Designing a minibinder against a glycine zipper family protein

The target is a glycine zipper family protein from Thalassococcus sp. S3, possibly a single domain of it.

Target sequence: MLSKLILLAACTEEVDRELVFDGPPGPNAAYDTAYCRGTARTYGVDQLREARQSGALIGGLIGALDADDGDRLDGAIGGAVLGSWAAEQGEFYEIDRARRDILIRCMQGRGHRVIG

Starting binder: SKIEVAIEFAEEVVEFYRKIKKAVKNAKTKKEKLEIIVEAAREAVEDIVSLAEEAMKKHNVDNGGFYRVLIFAGIAFMSYLLLKLKKKVKDDN

Here is the predicted structure of the unmutated complex.
Amino acid sequence: MLSKLILLAACTEEVDRELVFDGPPGPNAAYDTAYCRGTARTYGVDQLREARQSGALIGGLIGALDADDGDRLDGAIGGAVLGSWAAEQGEFYEIDRARRDILIRCMQGRGHRVIG
Amino acid sequence: SKIEVAIEFAEEVVEFYRKIKKAVKNAKTKKEKLEIIVEAAREAVEDIVSLAEEAMKKHNVDNGGFYRVLIFAGIAFMSYLLLKLKKKVKDDN
Repeated sequence: MLSKLILLAACTEEVDRELVFDGPPGPNAAYDTAYCRGTARTYGVDQLREARQSGALIGGLIGALDADDGDRLDGAIGGAVLGSWAAEQGEFYEIDRARRDILIRCMQGRGHRVIG
Repeated sequence: SKIEVAIEFAEEVVEFYRKIKKAVKNAKTKKEKLEIIVEAAREAVEDIVSLAEEAMKKHNVDNGGFYRVLIFAGIAFMSYLLLKLKKKVKDDN
């Protein structure tokens, strides 16, 4: 329980991290940030779903093949959960960084002097 | 197909783990058993990458997203299996 809470508290997506402006933020910065974050989050949704599905297949196969003595269903379920999670984490790393880039470009297109 | 790749990769990952498990079982001391596991863990990433590349090449699958799925799922699963084996070796003594 405690280790899960620590992990959740330590995780910050790049798209949620505070923007760095060159000077004071403009009058619409808060509204535009929320809008641009929403736009950025639509990127990669299909790729994440596909990674979860493929990871579940691969992990389920490994878990079933590794399972002993009639535990194949439990092995397949546990393996699918692990594989799905791992595959999603791997794919999310790249998508999260791309979403940050989309956020920054969206803000710049709306006239904000975002440097990071 | 991706399904053929998934089946072959899963079989190869399990076979790799079974070889490590057999080597650990045949070792005479706890120190030797742990050394085998540590060595396997040190080489695991390279071995998983090789298995993924071979399975994809054999079945003519060229998909970067699927390749990454094989790598991350395989490494996560192998790490889990090796840690489980390490814990079992430590707890036996």

All structures and binding outcomes here are computed, not measured.

1. Problem: Is changing binder alanine 10 to lysine favourable for binding? Solution: No, it is predicted to be highly unfavourable. Ala10, in the binder's first helix, rests against target Leu61 and Ile62, whereas the lysine variant has no reliable modelled placement. A long, charged side chain probably fits poorly against this nonpolar surface. Ala10 stays.

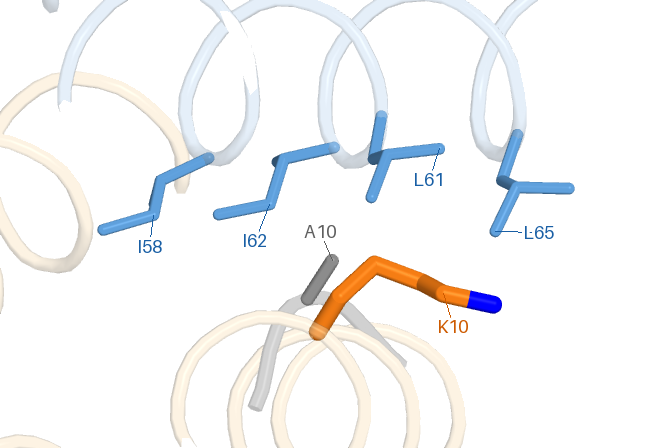
Binder alanine 10 (gray) to lysine (orange), with target Ile58, Leu61, Ile62 and Leu65 (blue). In every panel, a dashed line is a polar contact in that particular model; only those that persist from model to model count as bonds in the text.

2. Problem: Does changing binder phenylalanine 66 to tryptophan make the complex less stable? Solution: Yes, the predicted association is much less stable. Phe66, in the third helix, lies against target Ser54 and Ile58. With tryptophan, the arrangement of the complex becomes uncertain, perhaps because the larger ring system does not fit. Phe66 stays.

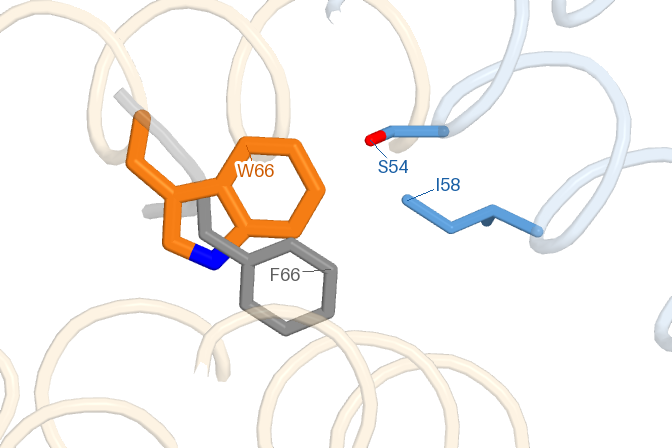
Binder phenylalanine 66 to tryptophan, with target Ser54 and Ile58.

3. Problem: Changing binder phenylalanine 72 to asparagine makes a better binder: agree or disagree? Solution: Agree, it is predicted to bind better. In the third helix, Phe72 presses on target Gly90, while Asn72 only grazes target Ala86, Ala87, Gly90 and Glu91. A smaller, polar side chain may sit more comfortably beside this partly charged patch. This variant becomes the best design so far.

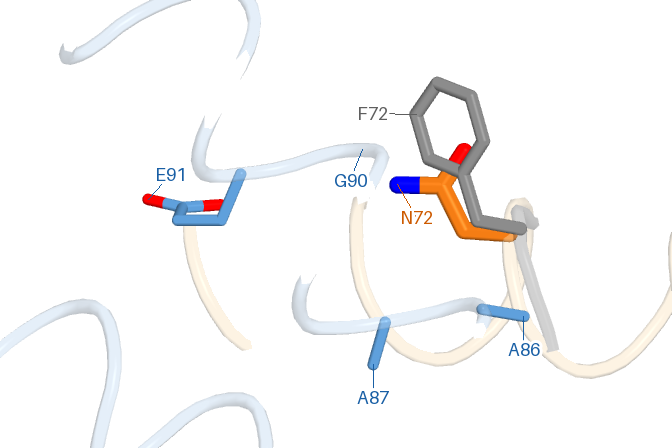
Binder phenylalanine 72 to asparagine, with target Ala86, Ala87, Gly90 and Glu91.

4. Problem: Would changing binder alanine 6 to lysine mature affinity? Solution: No, it sharply erodes predicted affinity. Ala6, in the first helix, touches target Leu57, and lysine leaves the binder without a dependable docking position. Its length, its charge or both may be unwelcome beside the leucine. The mutation is dropped.

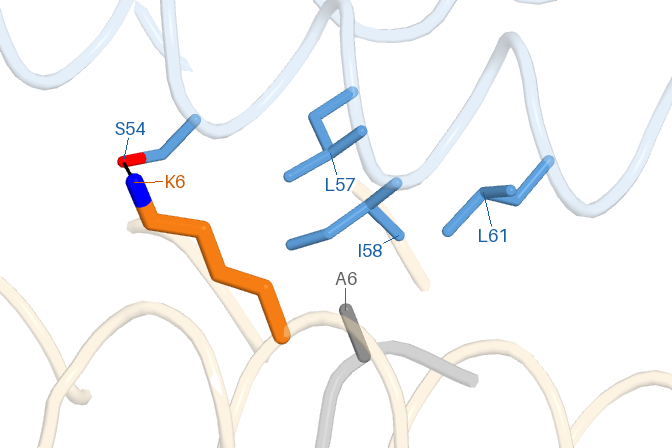
Binder alanine 6 to lysine, with target Ser54, Leu57, Ile58 and Leu61.

5. Problem: Is binder valine 69 to isoleucine a favourable mutation? Solution: No, it is predicted to be unfavourable. Both side chains reach from the third helix to target Ala51, Ser54 and Ala87, and the variant even gains a salt bridge between binder Lys2 and target Glu50. The contacts do not explain the loss, though the extra carbon may crowd these small target residues. Val69 stays.

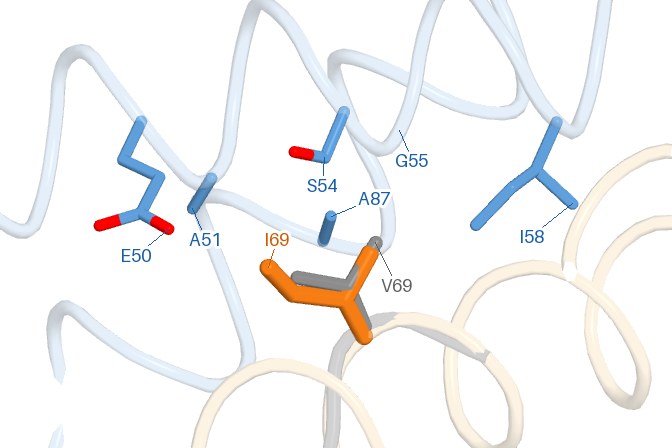
Binder valine 69 to isoleucine, with target Glu50, Ala51, Ser54, Gly55, Ile58 and Ala87.

6. Problem: Does changing binder alanine 73 to methionine destabilize the complex? Solution: Yes, the computed association is far less stable. Ala73, in the third helix, meets target Ile58, but the methionine variant cannot be placed with confidence. Nearby target glycines and alanines probably let the helices approach closely, leaving little room for a long side chain. Ala73 stays.

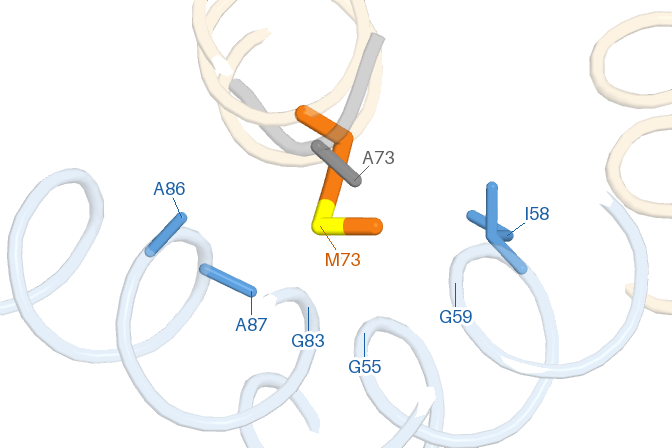
Binder alanine 73 to methionine, with target Gly55, Ile58, Gly59, Gly83, Ala86 and Ala87.

7. Problem: Changing binder phenylalanine 66 to methionine improves on the best design so far: agree or disagree? Solution: Disagree; it is predicted to bind far worse. Phe66 here leans on target Ser54, and methionine gives no trustworthy model of the complex. Since both a larger aromatic and a flexible nonpolar chain fare badly, the phenyl ring's particular shape seems to matter. Phe66 stays.

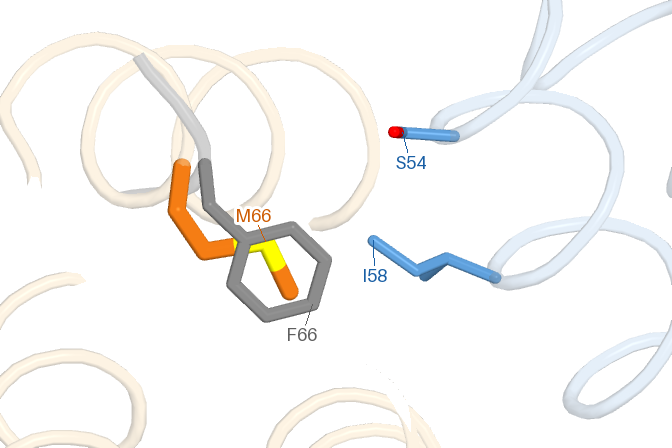
Binder phenylalanine 66 to methionine, with target Ser54 and Ile58.

8. Problem: Would binder alanine 10 to methionine count as an affinity-maturing mutation? Solution: No, predicted affinity falls steeply. Alanine fits against target Leu61 and Ile62, while the methionine variant finds no convincing position on the target. Methionine is uncharged yet fares like lysine, which suggests that size is a problem here even without charge. Ala10 stays.

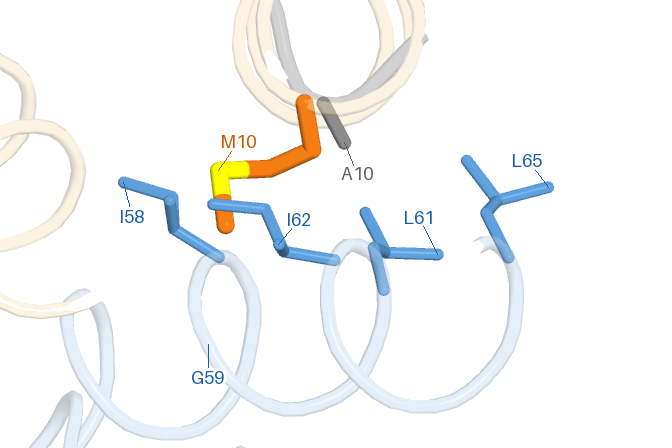
Binder alanine 10 to methionine, laid onto the earlier design's pose, with target Ile58, Gly59, Leu61, Ile62 and Leu65.

9. Problem: Does changing binder alanine 6 to isoleucine favour binding? Solution: No, the prediction is strongly unfavourable. In place of alanine's contact with target Leu57, there is no well-defined binding arrangement. Isoleucine is a natural chemical partner for leucine, so this result and the lysine variant together point to a shortage of space. Ala6 stays.

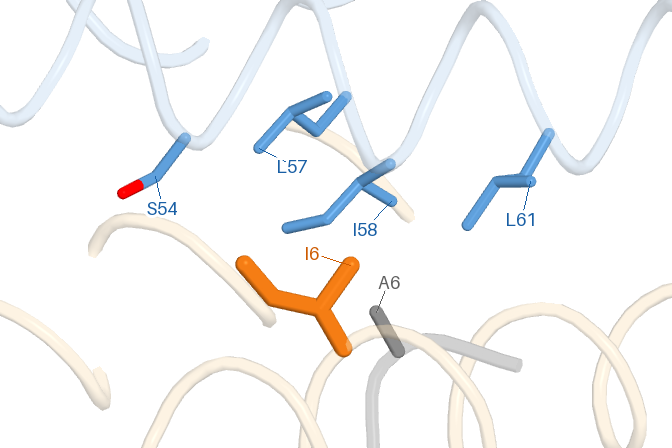
Binder alanine 6 to isoleucine, with target Ser54, Leu57, Ile58 and Leu61.

10. Problem: Does changing binder glutamate 11 to valine make the association less stable? Solution: No, predicted stability is about the same. Glu11, in the first helix, lies against target Leu65, which the shorter valine only brushes. The position appears peripheral, so making it nonpolar brings little. The best design so far keeps Glu11.

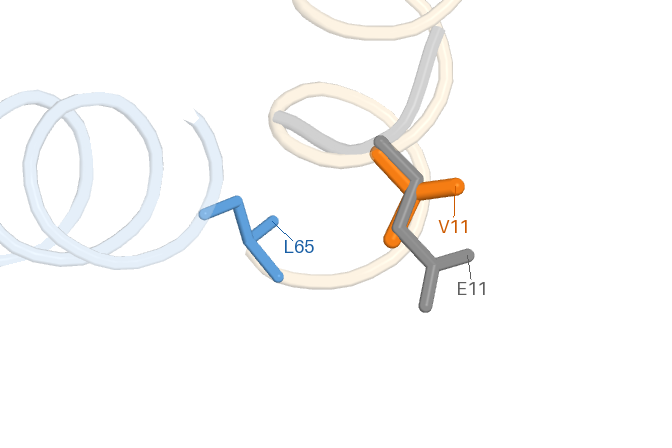
Binder glutamate 11 to valine, with target Leu65.

11. Problem: Changing binder leucine 70 to methionine gives a better binder: agree or disagree? Solution: Disagree; predicted binding is about equal. Either side chain extends from the third helix to target Ile58. They are similar in size and both nonpolar, which probably lets them do the same job. Leu70 stays.

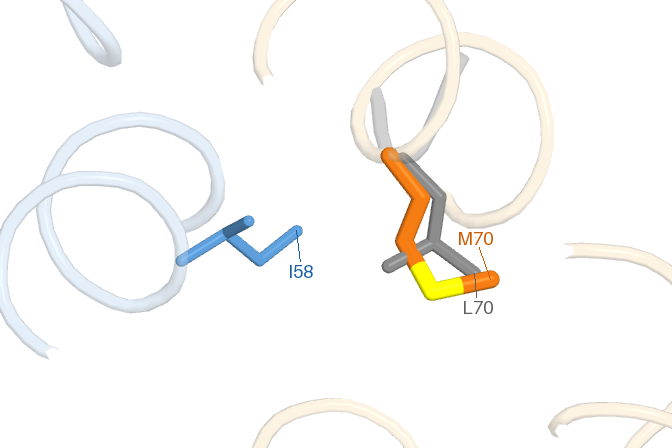
Binder leucine 70 to methionine, with target Ile58.

12. Problem: Would binder valine 13 to asparagine, together with asparagine 72 to tryptophan, mature affinity? Solution: No, the pair greatly erodes predicted affinity. Beforehand, Val13 in the first helix contacts target Ile62, and Asn72 skims target Ala86, Ala87, Gly90 and Glu91. Afterwards, the binder's placement is unreliable. A polar group against isoleucine could be responsible, as could renewed bulk at position 72, but this variant cannot separate them. Neither mutation is kept.

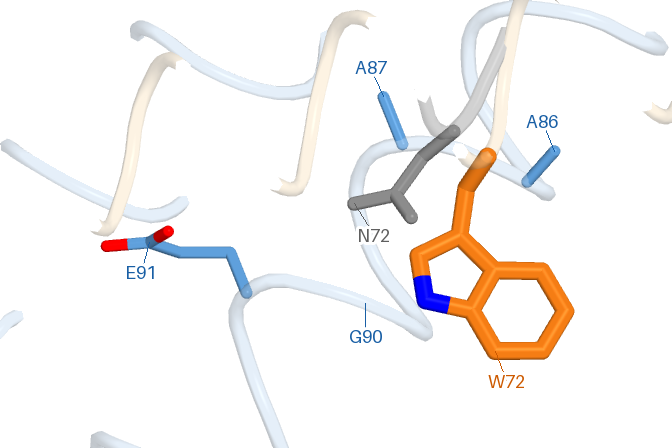
Binder asparagine 72 to tryptophan, with target Ala86, Ala87, Gly90 and Glu91.

13. Problem: Is changing binder phenylalanine 9 to histidine favourable? Solution: No, it is predicted to be very unfavourable. Phe9, in the first helix, covers target Ile58, and the histidine variant has no dependable bound structure. A smaller, more polar ring is probably a poor partner for isoleucine. Phe9 stays.

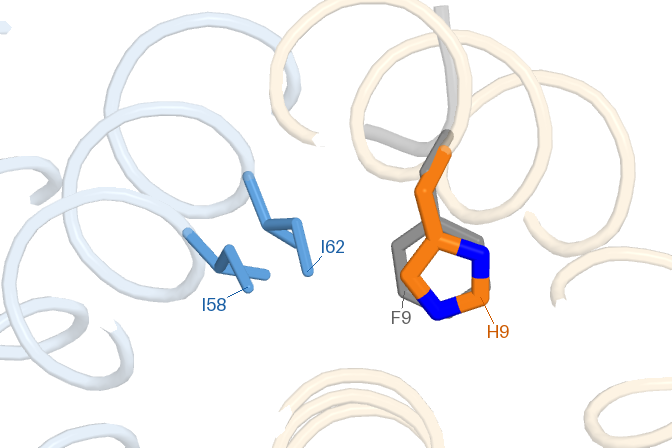
Binder phenylalanine 9 to histidine, with target Ile58 and Ile62.

14. Problem: Does changing binder phenylalanine 16 to histidine destabilize the complex? Solution: No, the predicted association becomes more stable. Neither residue at this first-helix position makes lasting contact with the target, so contacts do not explain the gain. An indirect effect on the binder's own helices is possible. His16 joins Asn72 in the best design so far.

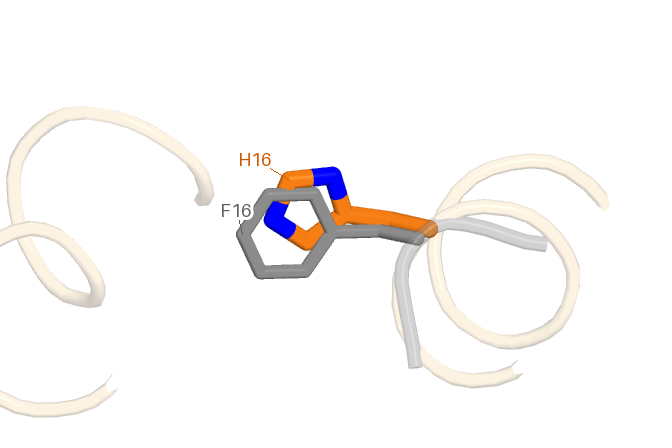
Binder phenylalanine 16 to histidine, with no target residue close enough to be drawn.

15. Problem: Binder tyrosine 17 to aspartate, together with glycine 65 to leucine, improves binding: agree or disagree? Solution: Agree, the variant is predicted to bind better. In the third helix, binder Gly65 hardly reaches target Glu91, whereas the new leucine nestles against target Gln47, Glu50 and Glu91. In the first helix, Tyr17 only grazes target Asp66, and Asp17 puts a like charge near it, which is normally repulsive. Salt bridges form from binder Lys2 to target Glu50 and from binder Lys21 to target Asp66, while binder Arg18 loses its hydrogen bond to the backbone of target Leu65. The added packing and charge pairs may outweigh the costs, but neither mutation can be credited alone. Both are carried forward.

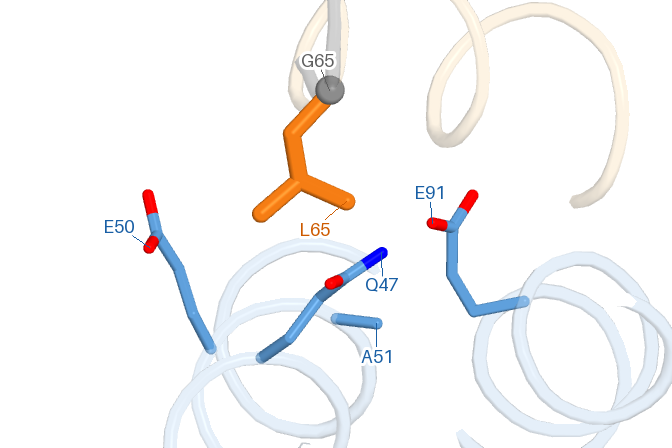
Binder glycine 65 to leucine, with target Gln47, Glu50, Ala51 and Glu91.

16. Problem: Would changing binder alanine 10 to isoleucine mature affinity? Solution: No, it erodes predicted affinity. Isoleucine keeps alanine's contacts with target Leu61 and Ile62 and adds target Ile58, while binder Phe77 gains contact with target Asp66. However, binder Ala6 leaves target Leu57, binder Phe66 leaves target Ser54, and the salt bridge from binder Lys2 to target Glu50 disappears. The extra bulk seems to shift the binder, consistent with the tight space suggested by lysine and methionine. Ala10 stays.

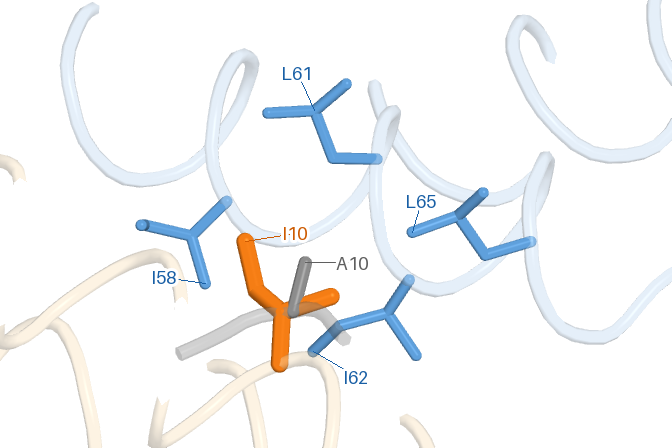
Binder alanine 10 to isoleucine, with target Ile58, Leu61, Ile62 and Leu65.

17. Problem: Is binder arginine 18 to lysine a favourable mutation? Solution: It is predicted to be neutral, neither helpful nor harmful. In the best design so far, this first-helix arginine has no persistent target contact, and lysine makes none either. Exchanging one positive side chain for another probably changes little. Arg18 stays.

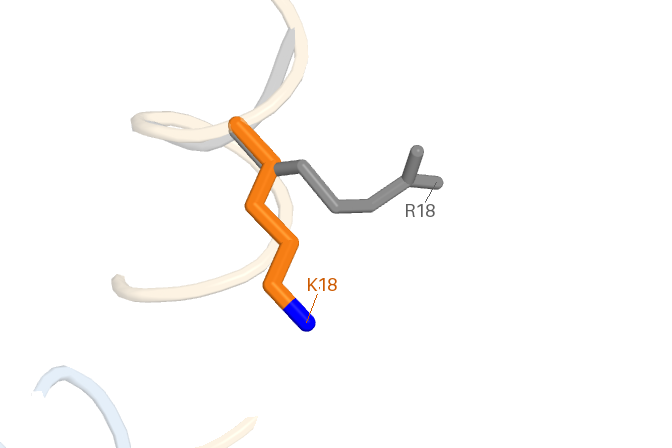
Binder arginine 18 to lysine, with no target residue close enough to be drawn.

18. Problem: Does changing binder valine 14 to alanine make the association less stable? Solution: No, computed stability is about the same. Val14, in the first helix, touches target Ile62, Leu65 and Asp66, and alanine gives up Ile62. Meanwhile, binder Phe9 gains contact with target Ile62, binder Glu11 with target Leu65, and binder Asp17 with target Asp66. These neighbours may compensate for the smaller side chain. Val14 stays.

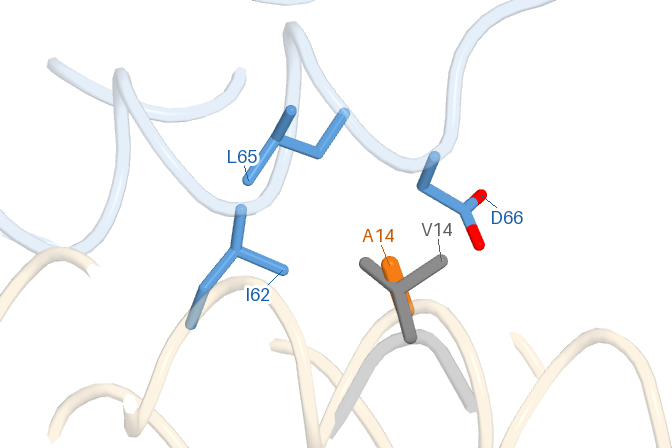
Binder valine 14 to alanine, with target Ile62, Leu65 and Asp66.

The best design overall is variant 15, which carries phenylalanine 16 to histidine, tyrosine 17 to aspartate, glycine 65 to leucine and phenylalanine 72 to asparagine. It is predicted to bind far better than the starting design, with a confidently modelled interface.

Final binder: SKIEVAIEFAEEVVEHDRKIKKAVKNAKTKKEKLEIIVEAAREAVEDIVSLAEEAMKKHNVDNGLFYRVLINAGIAFMSYLLLKLKKKVKDDN

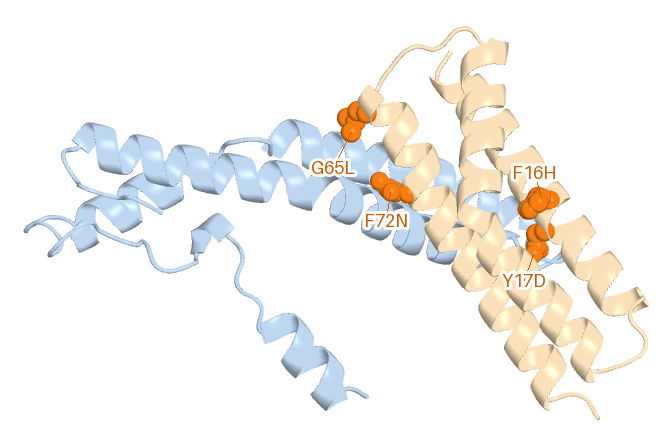
The whole final complex, with the target pale blue, the binder pale orange and side chains that differ from the start as orange spheres.

The predictions favor a close, mostly nonpolar fit of the binder's first and third helices against target Leu57, Ile58, Leu61 and Ile62. On the binder, they favor alanine at 6, 10 and 73, phenylalanine at 9 and 66, and valine at 69. Position 70 accepts leucine or methionine, and position 14 valine or alanine. Binder Val13 covers target Ile62, and binder Ala76, Phe77 and Tyr80 meet target Leu82, though none is varied alone.

Around this core, the predictions favor binder asparagine over phenylalanine at 72, histidine at 16, and leucine at 65 introduced together with aspartate at 17. Binder Lys2, Lys21 and Arg68 pair with target Glu50, Asp66 and Glu91, respectively, in the final model. The changes to avoid on the binder are added bulk at 6, 10, 69 or 73, even when nonpolar, a polar ring at 9, and a differently shaped side chain at 66.